The surface this minibinder covered on its target, a bacterial EVE domain-containing protein, was a patchwork of glutamate-rich loops, a short helical stretch and parts of several strands, with prolines and aromatic rings among the charges. All the structures here were modelled, and every verdict on binding is a prediction drawn from those models rather than a measurement.

Target sequence: MEKKYWLLKSEPGCYSIDDLAAEPEQITCWSGVRNYQARNFLRDQMSVGDMVIFYHSVTDPSAMGVACVVRAGYPDPTAWEPEDEHFDPKSTPERPLWYAVDVRFVKKFANAVPLKAMRMDPALAGMELLRKGSRLSVMPVSKEEFEIVCRMGDPLGA

Starting binder: QSGEHTVEGAMARFRRYAAGLPQMSPGIRMSFFRRVLERRLARLDDPAEREQLRRQFEREFVRQ

This is the structural model for those sequences.
Amino acid sequence: MEKKYWLLKSEPGCYSIDDLAAEPEQITCWSGVRNYQARNFLRDQMSVGDMVIFYHSVTDPSAMGVACVVRAGYPDPTAWEPEDEHFDPKSTPERPLWYAVDVRFVKKFANAVPLKAMRMDPALAGMELLRKGSRLSVMPVSKEEFEIVCRMGDPLGA
Amino acid sequence: QSGEHTVEGAMARFRRYAAGLPQMSPGIRMSFFRRVLERRLARLDDPAEREQLRRQFEREFVRQ
Repeated sequence: MEKKYWLLKSEPGCYSIDDLAAEPEQITCWSGVRNYQARNFLRDQMSVGDMVIFYHSVTDPSAMGVACVVRAGYPDPTAWEPEDEHFDPKSTPERPLWYAVDVRFVKKFANAVPLKAMRMDPALAGMELLRKGSRLSVMPVSKEEFEIVCRMGDPLGA
Repeated sequence: QSGEHTVEGAMARFRRYAAGLPQMSPGIRMSFFRRVLERRLARLDDPAEREQLRRQFEREFVRQ
């Protein structure tokens, strides 16, 4: 099976790559996605073994490291809980609207890869992340784009 | 929302959630369920009812 490559955005004040690295088994449910296109990527296209760029948004936006998909799309249970900030009363266990995947920590880059640095690399110009007006928090990247970002983050390998 | 302030209502909620999550990793499900448990315990004023909910949750979802 050909592996796919993705980028997931997270605000580091809410959930950082260091938080993921500290999780039990270093696995978390990537919950709270409420954009239909992003939900469709999670539900319909991600597979176990796909690789993920973990991207910090908002403050000092940067690609921070790599995670791996370890559980393919399943209903996001945070949509069912009234006290959850991502509650959606239209989503139910019987008819779920929102989906999540589980990801496992792989590595944190030796060097954070700032958004500015990615914008300066012409080989990354096609990334959805760099497109004006992009609102996606879950997006595909090509294998080549993934490898370039990883080399920028870990120039000596590892 | 109905039944959110009773042991029976809280347990019914857990069973309903478990039915919707059969493929979820056991550790991830348990972490989510414990967060929900804390929210439901906070809604029960009676210490006896809180203890009853903890025991029923543990019996059904923790001890297999």

The binder faced this surface with its first two helices and the loop joining them. Each mutant was built on the current lead, which at first was the starting design.

S25H moved predicted binding sharply upward. In the connecting loop, the binder's serine had hydrogen-bonded to target D102, whereas histidine bonded to target E25. The longer side chain may have found a better-placed acidic partner. This mutant became the current lead.

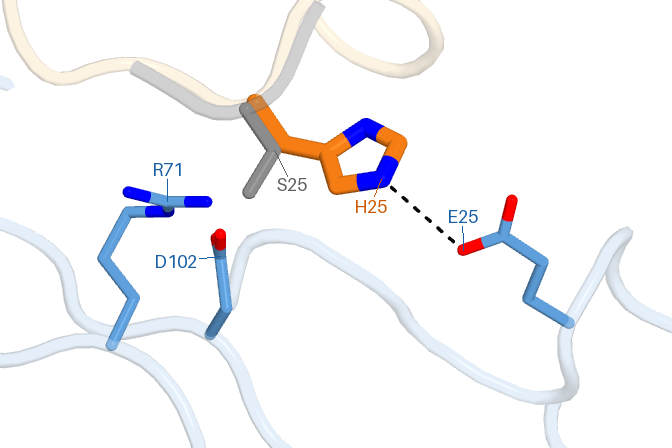
S25H is shown with the old side chain in gray, the new one in orange, and target E25, R71 and D102 in blue. Only one of the repeated predictions is pictured each time, with dashes for its possible hydrogen bonds; a bond that most other predictions lack is treated as absent in the text.

The predicted consequence of G20W+Q23P was greatly weakened binding. In helix 1, glycine had only grazed target P75, W80 and P93, while tryptophan lay against W80 and P93. The loop proline kept the backbone hydrogen bond to target R71, and binder P22 picked up target Y74. However, binder R13 lost its salt bridge to target E81, and binder R16 let go of target P93 and E94. The bulky ring may have displaced helix 1, but the proline could also have contributed.

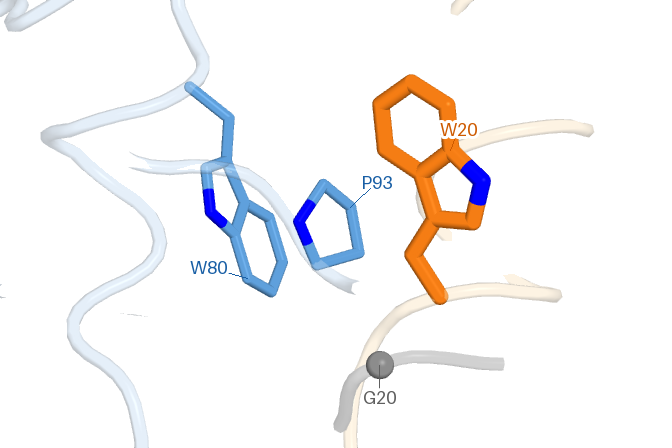
G20W is shown beside target W80 and P93.

G20P underperformed the current lead by a wide margin in the prediction. The model could not place this mutant reliably, leaving nothing to compare with glycine's glancing contacts. Proline lacks a backbone amide hydrogen and restricts backbone angles, so it plausibly distorted the end of helix 1.

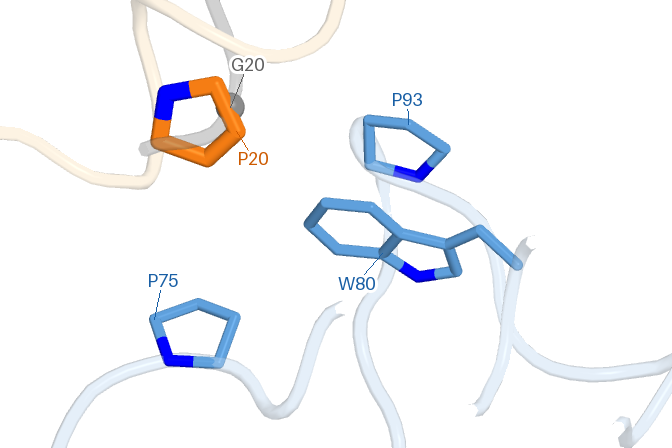
G20P is shown with target P75, W80 and P93.

With R39K+R43Y swapped in, the design ended up a weaker predicted binder. In helix 2, lysine 39 still rested on target E83 but lacked arginine's salt bridge to target E81. Tyrosine 43 replaced a salt bridge to E83 with a hydrogen bond and packing. Poorer charge pairing with this acidic loop was a likely cause.

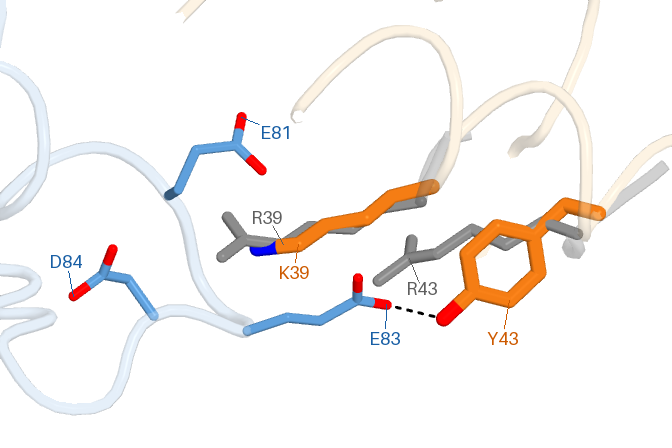
R39K+R43Y is shown near target E81, E83 and D84.

R43Y alone was computed to be a probable wash, so the lead stayed. Its salt bridge to target E83 again became a hydrogen bond, and binder R40 lost its bridge to target E81. Position 43 apparently did not need a charge, which suggested that the preceding drop came from R39K, alone or in combination.

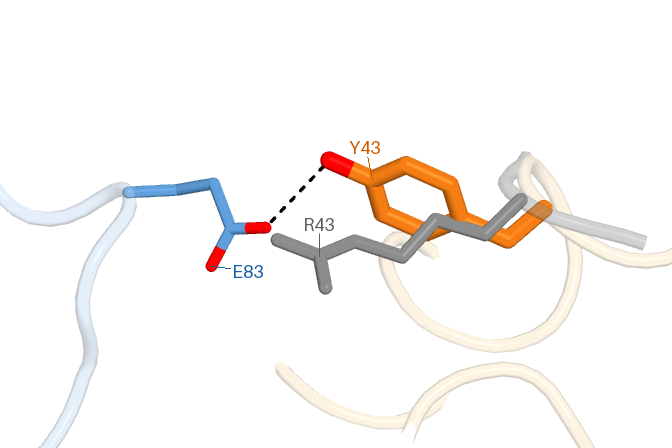
R43Y is shown next to target E83.

For F32I, the model expected binding to fall steeply. The helix 2 phenylalanine had lain across target P77, T78 and E81, and no dependable arrangement emerged with isoleucine. Hydrophobicity alone seemed insufficient, perhaps because a shorter, branched side chain could not cover what the flat ring had.

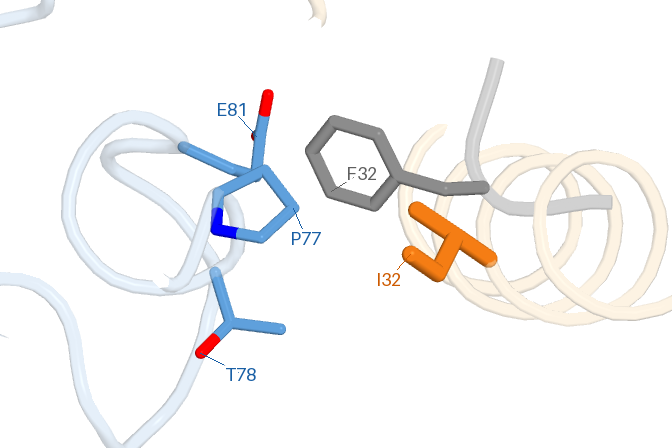
F32I is shown with target P77, T78 and E81.

S31R+R43K shifted predicted binding upward. Serine 31 in helix 2 had had no regular partner, but arginine formed a salt bridge with target E23, leaned on P24 and hydrogen-bonded to the backbone of I27. Lysine 43 retained the bridge to target E83. The arginine's reach offered a plausible explanation, although neither edit was tested alone. Both were carried forward in the new lead.

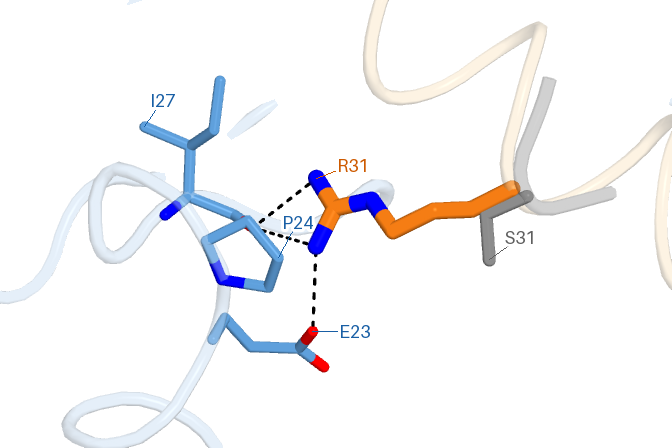
S31R is shown with target E23, P24 and I27.

The modelled result of I28L was preserved binding. Like isoleucine, leucine at this helix 2 site nestled against target I27, T28 and D102. It also reached target C29, as did binder M24, but the added contact brought no clear benefit and isoleucine stayed.

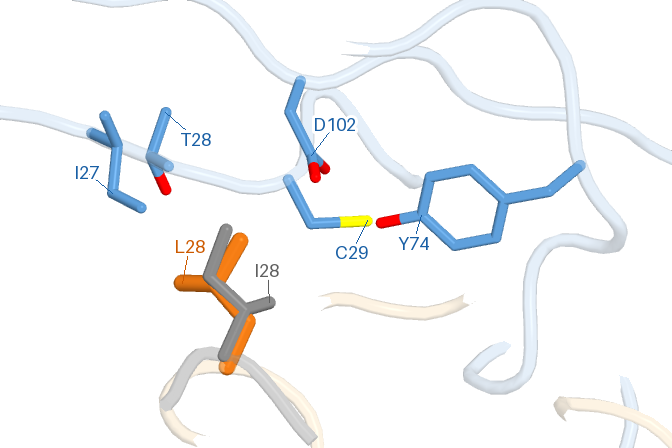
I28L is shown among target I27, T28, C29, Y74 and D102.

R13K roughly matched the current lead in predicted binding and was not kept. The helix 1 arginine had formed a salt bridge with target E81, which lysine only brushed, and binder R40 lost its bridge to target E83. These pairings appeared dispensable, possibly because other binder residues engaged the same glutamates.

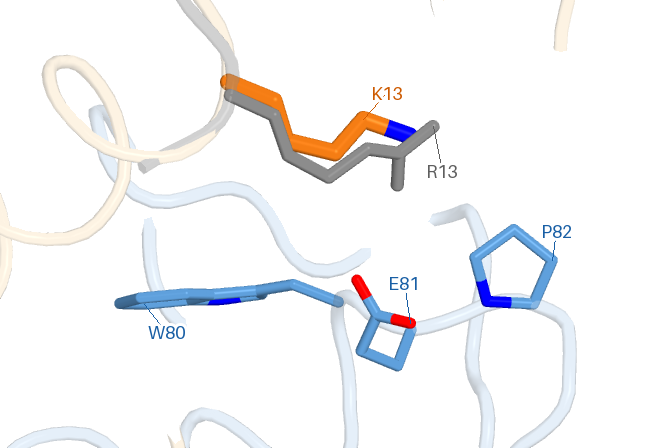
R13K is shown near target W80, E81 and P82.

Swapping in Y17V+R39T left a much weaker predicted binder. The helix 1 tyrosine had packed against target W80, E81 and P93 while hydrogen-bonding to E81 and the W80 backbone; valine kept just the W80 packing. Threonine gave up arginine 39's salt bridges to target E81, E83 and D84. A new hydrogen bond from binder R13 to the W80 backbone evidently did not compensate, and either edit could have driven the loss.

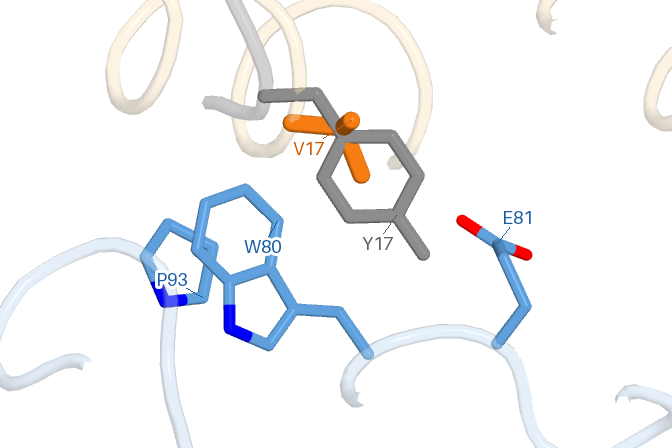
Y17V is shown with target W80, E81 and P93.

Q23W came out of the model as a probable draw, leaving the lead unchanged. Glutamine and tryptophan both bonded to target R71 through the binder's backbone, and the large ring found no contact of its own.

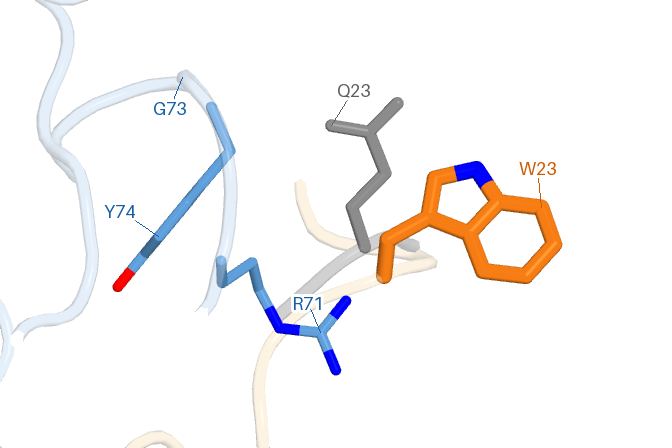
Q23W is shown beside target R71, G73 and Y74.

For Q23G, binding was expected to rise. The backbone hydrogen bond to target R71 persisted, so the contacts did not explain the gain. Glycine can adopt backbone angles that other residues disfavor, which may have eased strain in the loop. The edit joined the current lead.

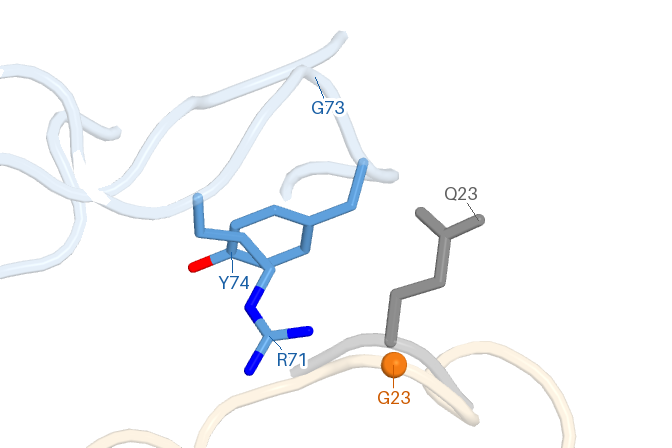
Q23G is shown beside target R71, G73 and Y74.

I28L+A48G moved predicted binding in neither direction and was set aside. Leucine again added target C29 to isoleucine's contacts, and binder M24 again reached it too. Position 48, in helix 3, made no lasting contact as either alanine or glycine.

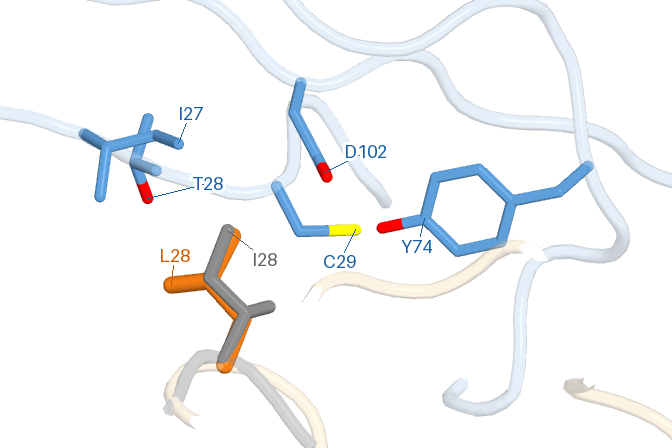
I28L is shown with target I27, T28, C29, Y74 and D102.

The computed effect of A48G+R63L was essentially unchanged binding, and the lead stood. Neither helix 3 position engaged the target before or after. Binder H25 stopped packing against target I27, at no evident cost.

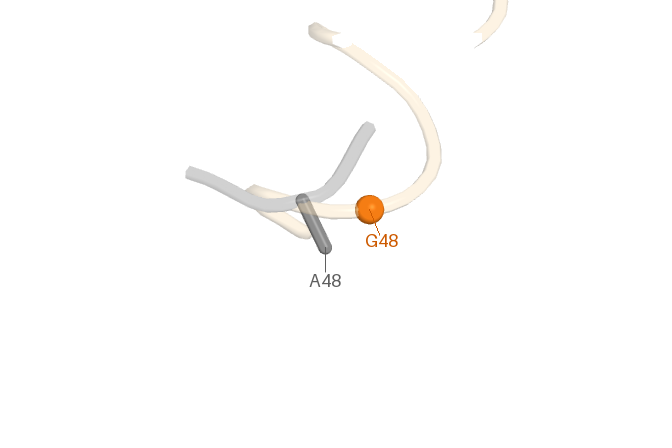
A48G is shown with no target residue close enough to be drawn.

I28S fell far short of the current lead in predicted binding. Serine traded isoleucine's packing against target I27, T28 and D102 for a hydrogen bond to the C29 backbone. Binder M24 also gained contact with C29, and the backbone of binder H25 bonded to D102. Since leucine had been tolerated, the likely problem was lost hydrophobic bulk, which the new polar contacts could not replace.

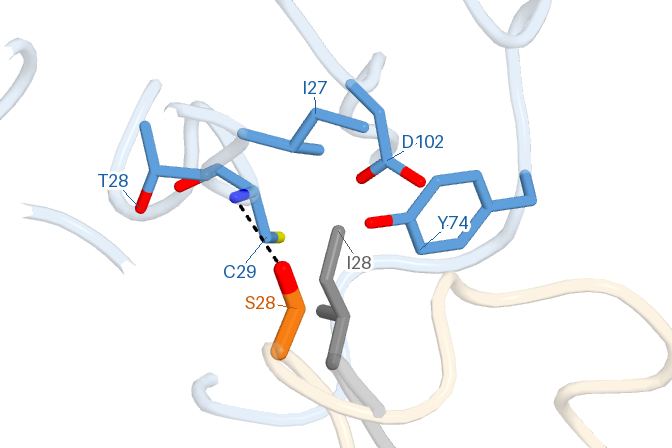
I28S is shown among target I27, T28, C29, Y74 and D102.

Putting in V36H+R39A gave a far weaker binder in the model. In helix 2, valine had sat against target E81, while arginine had bridged to E81 and D84 and rested on E83. The mutant's placement was too uncertain to read contacts from. Histidine may have crowded the site and alanine removed a complementary charge, but their effects could not be separated.

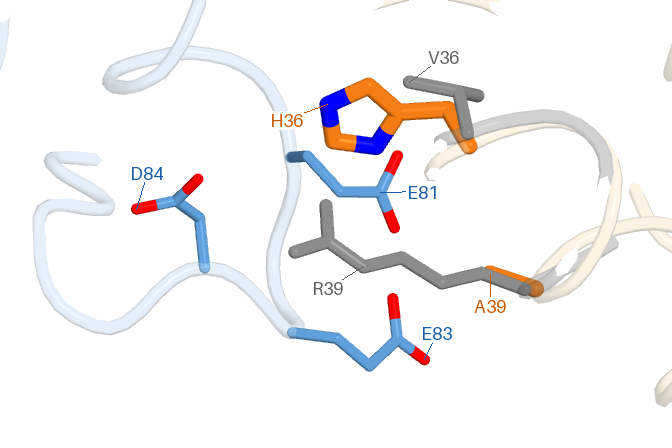
V36H+R39A is shown near target E81, E83 and D84.

Y17D was predicted to be a severe impairment. No trustworthy complex emerged to compare with tyrosine's packing and hydrogen bonds around target W80, E81 and P93. Aspartate removed the ring and would have put a negative charge near E81. Repulsion may have mattered, but lost reach and packing would also fit the earlier valine-containing mutant.

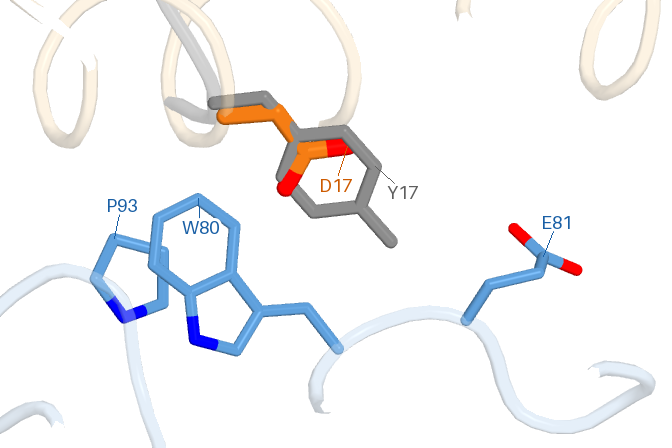
Y17D is shown with target W80, E81 and P93.

For L21Y, the model expected binding to drop a long way. This loop leucine had been tucked against target Y74, P75, P77 and W80, and the tyrosine version could not be positioned with confidence. The niche was probably too snug for a longer, rigid ring with a polar tip.

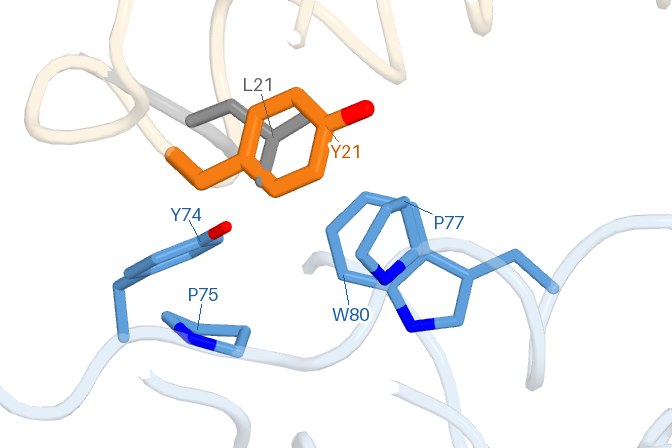
L21Y is shown among target Y74, P75, P77 and W80.

G20A+R40N left predicted binding about level and was not adopted. Alanine settled against target W80 and P93, which glycine had only skimmed. Asparagine lost arginine's salt bridge to target E83, and binder H25 slipped off target I27. Both edits may have been harmless, or a gain may have offset a loss.

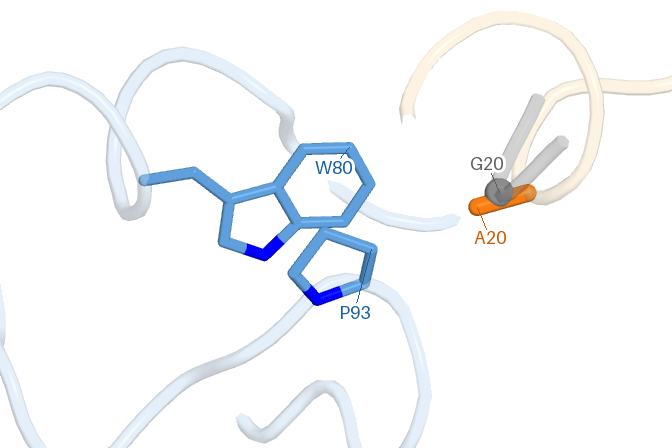
G20A is shown beside target W80 and P93.

The best design overall was S25H+S31R+R43K+Q23G, which had a confidently modelled interface and was predicted to bind far better than the start.

Final binder: QSGEHTVEGAMARFRRYAAGLPGMHPGIRMRFFRRVLERRLAKLDDPAEREQLRRQFEREFVRQ

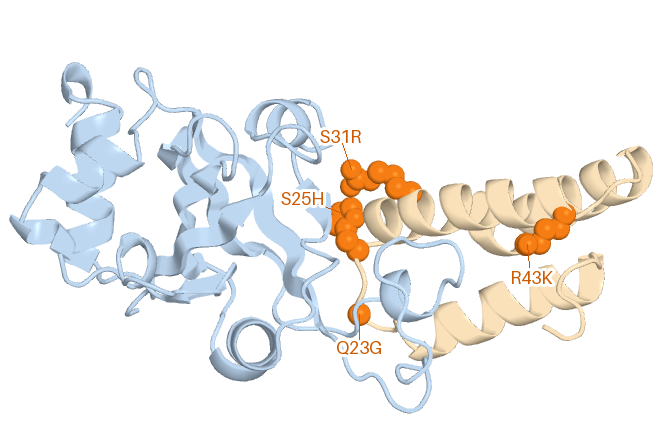
The whole final complex is shown with the target in pale blue, the binder in pale orange, and side chains that differ from the start as orange spheres.

For this target, the predictions favored closely fitted packing surrounded by partners for its acidic residues. On the binder, that meant tyrosine at 17 for packing and hydrogen bonds, leucine at 21, phenylalanine at 32, and isoleucine or leucine at 28. In the connecting loop, they favored glycine at 23 and histidine at 25, the latter reaching target E25. Along helix 2, they favored arginine at 39 facing target E81 to D84, and arginine at 31 facing target E23, though both positions were only ever edited in pairs. Binder positions 13 and 43 were more forgiving, as were the helix 3 sites tried. The predictions argued against proline at 20, and possibly a bulky residue there, as well as tyrosine at 21, a small polar residue at 28, and giving up the rings at 17 or 32.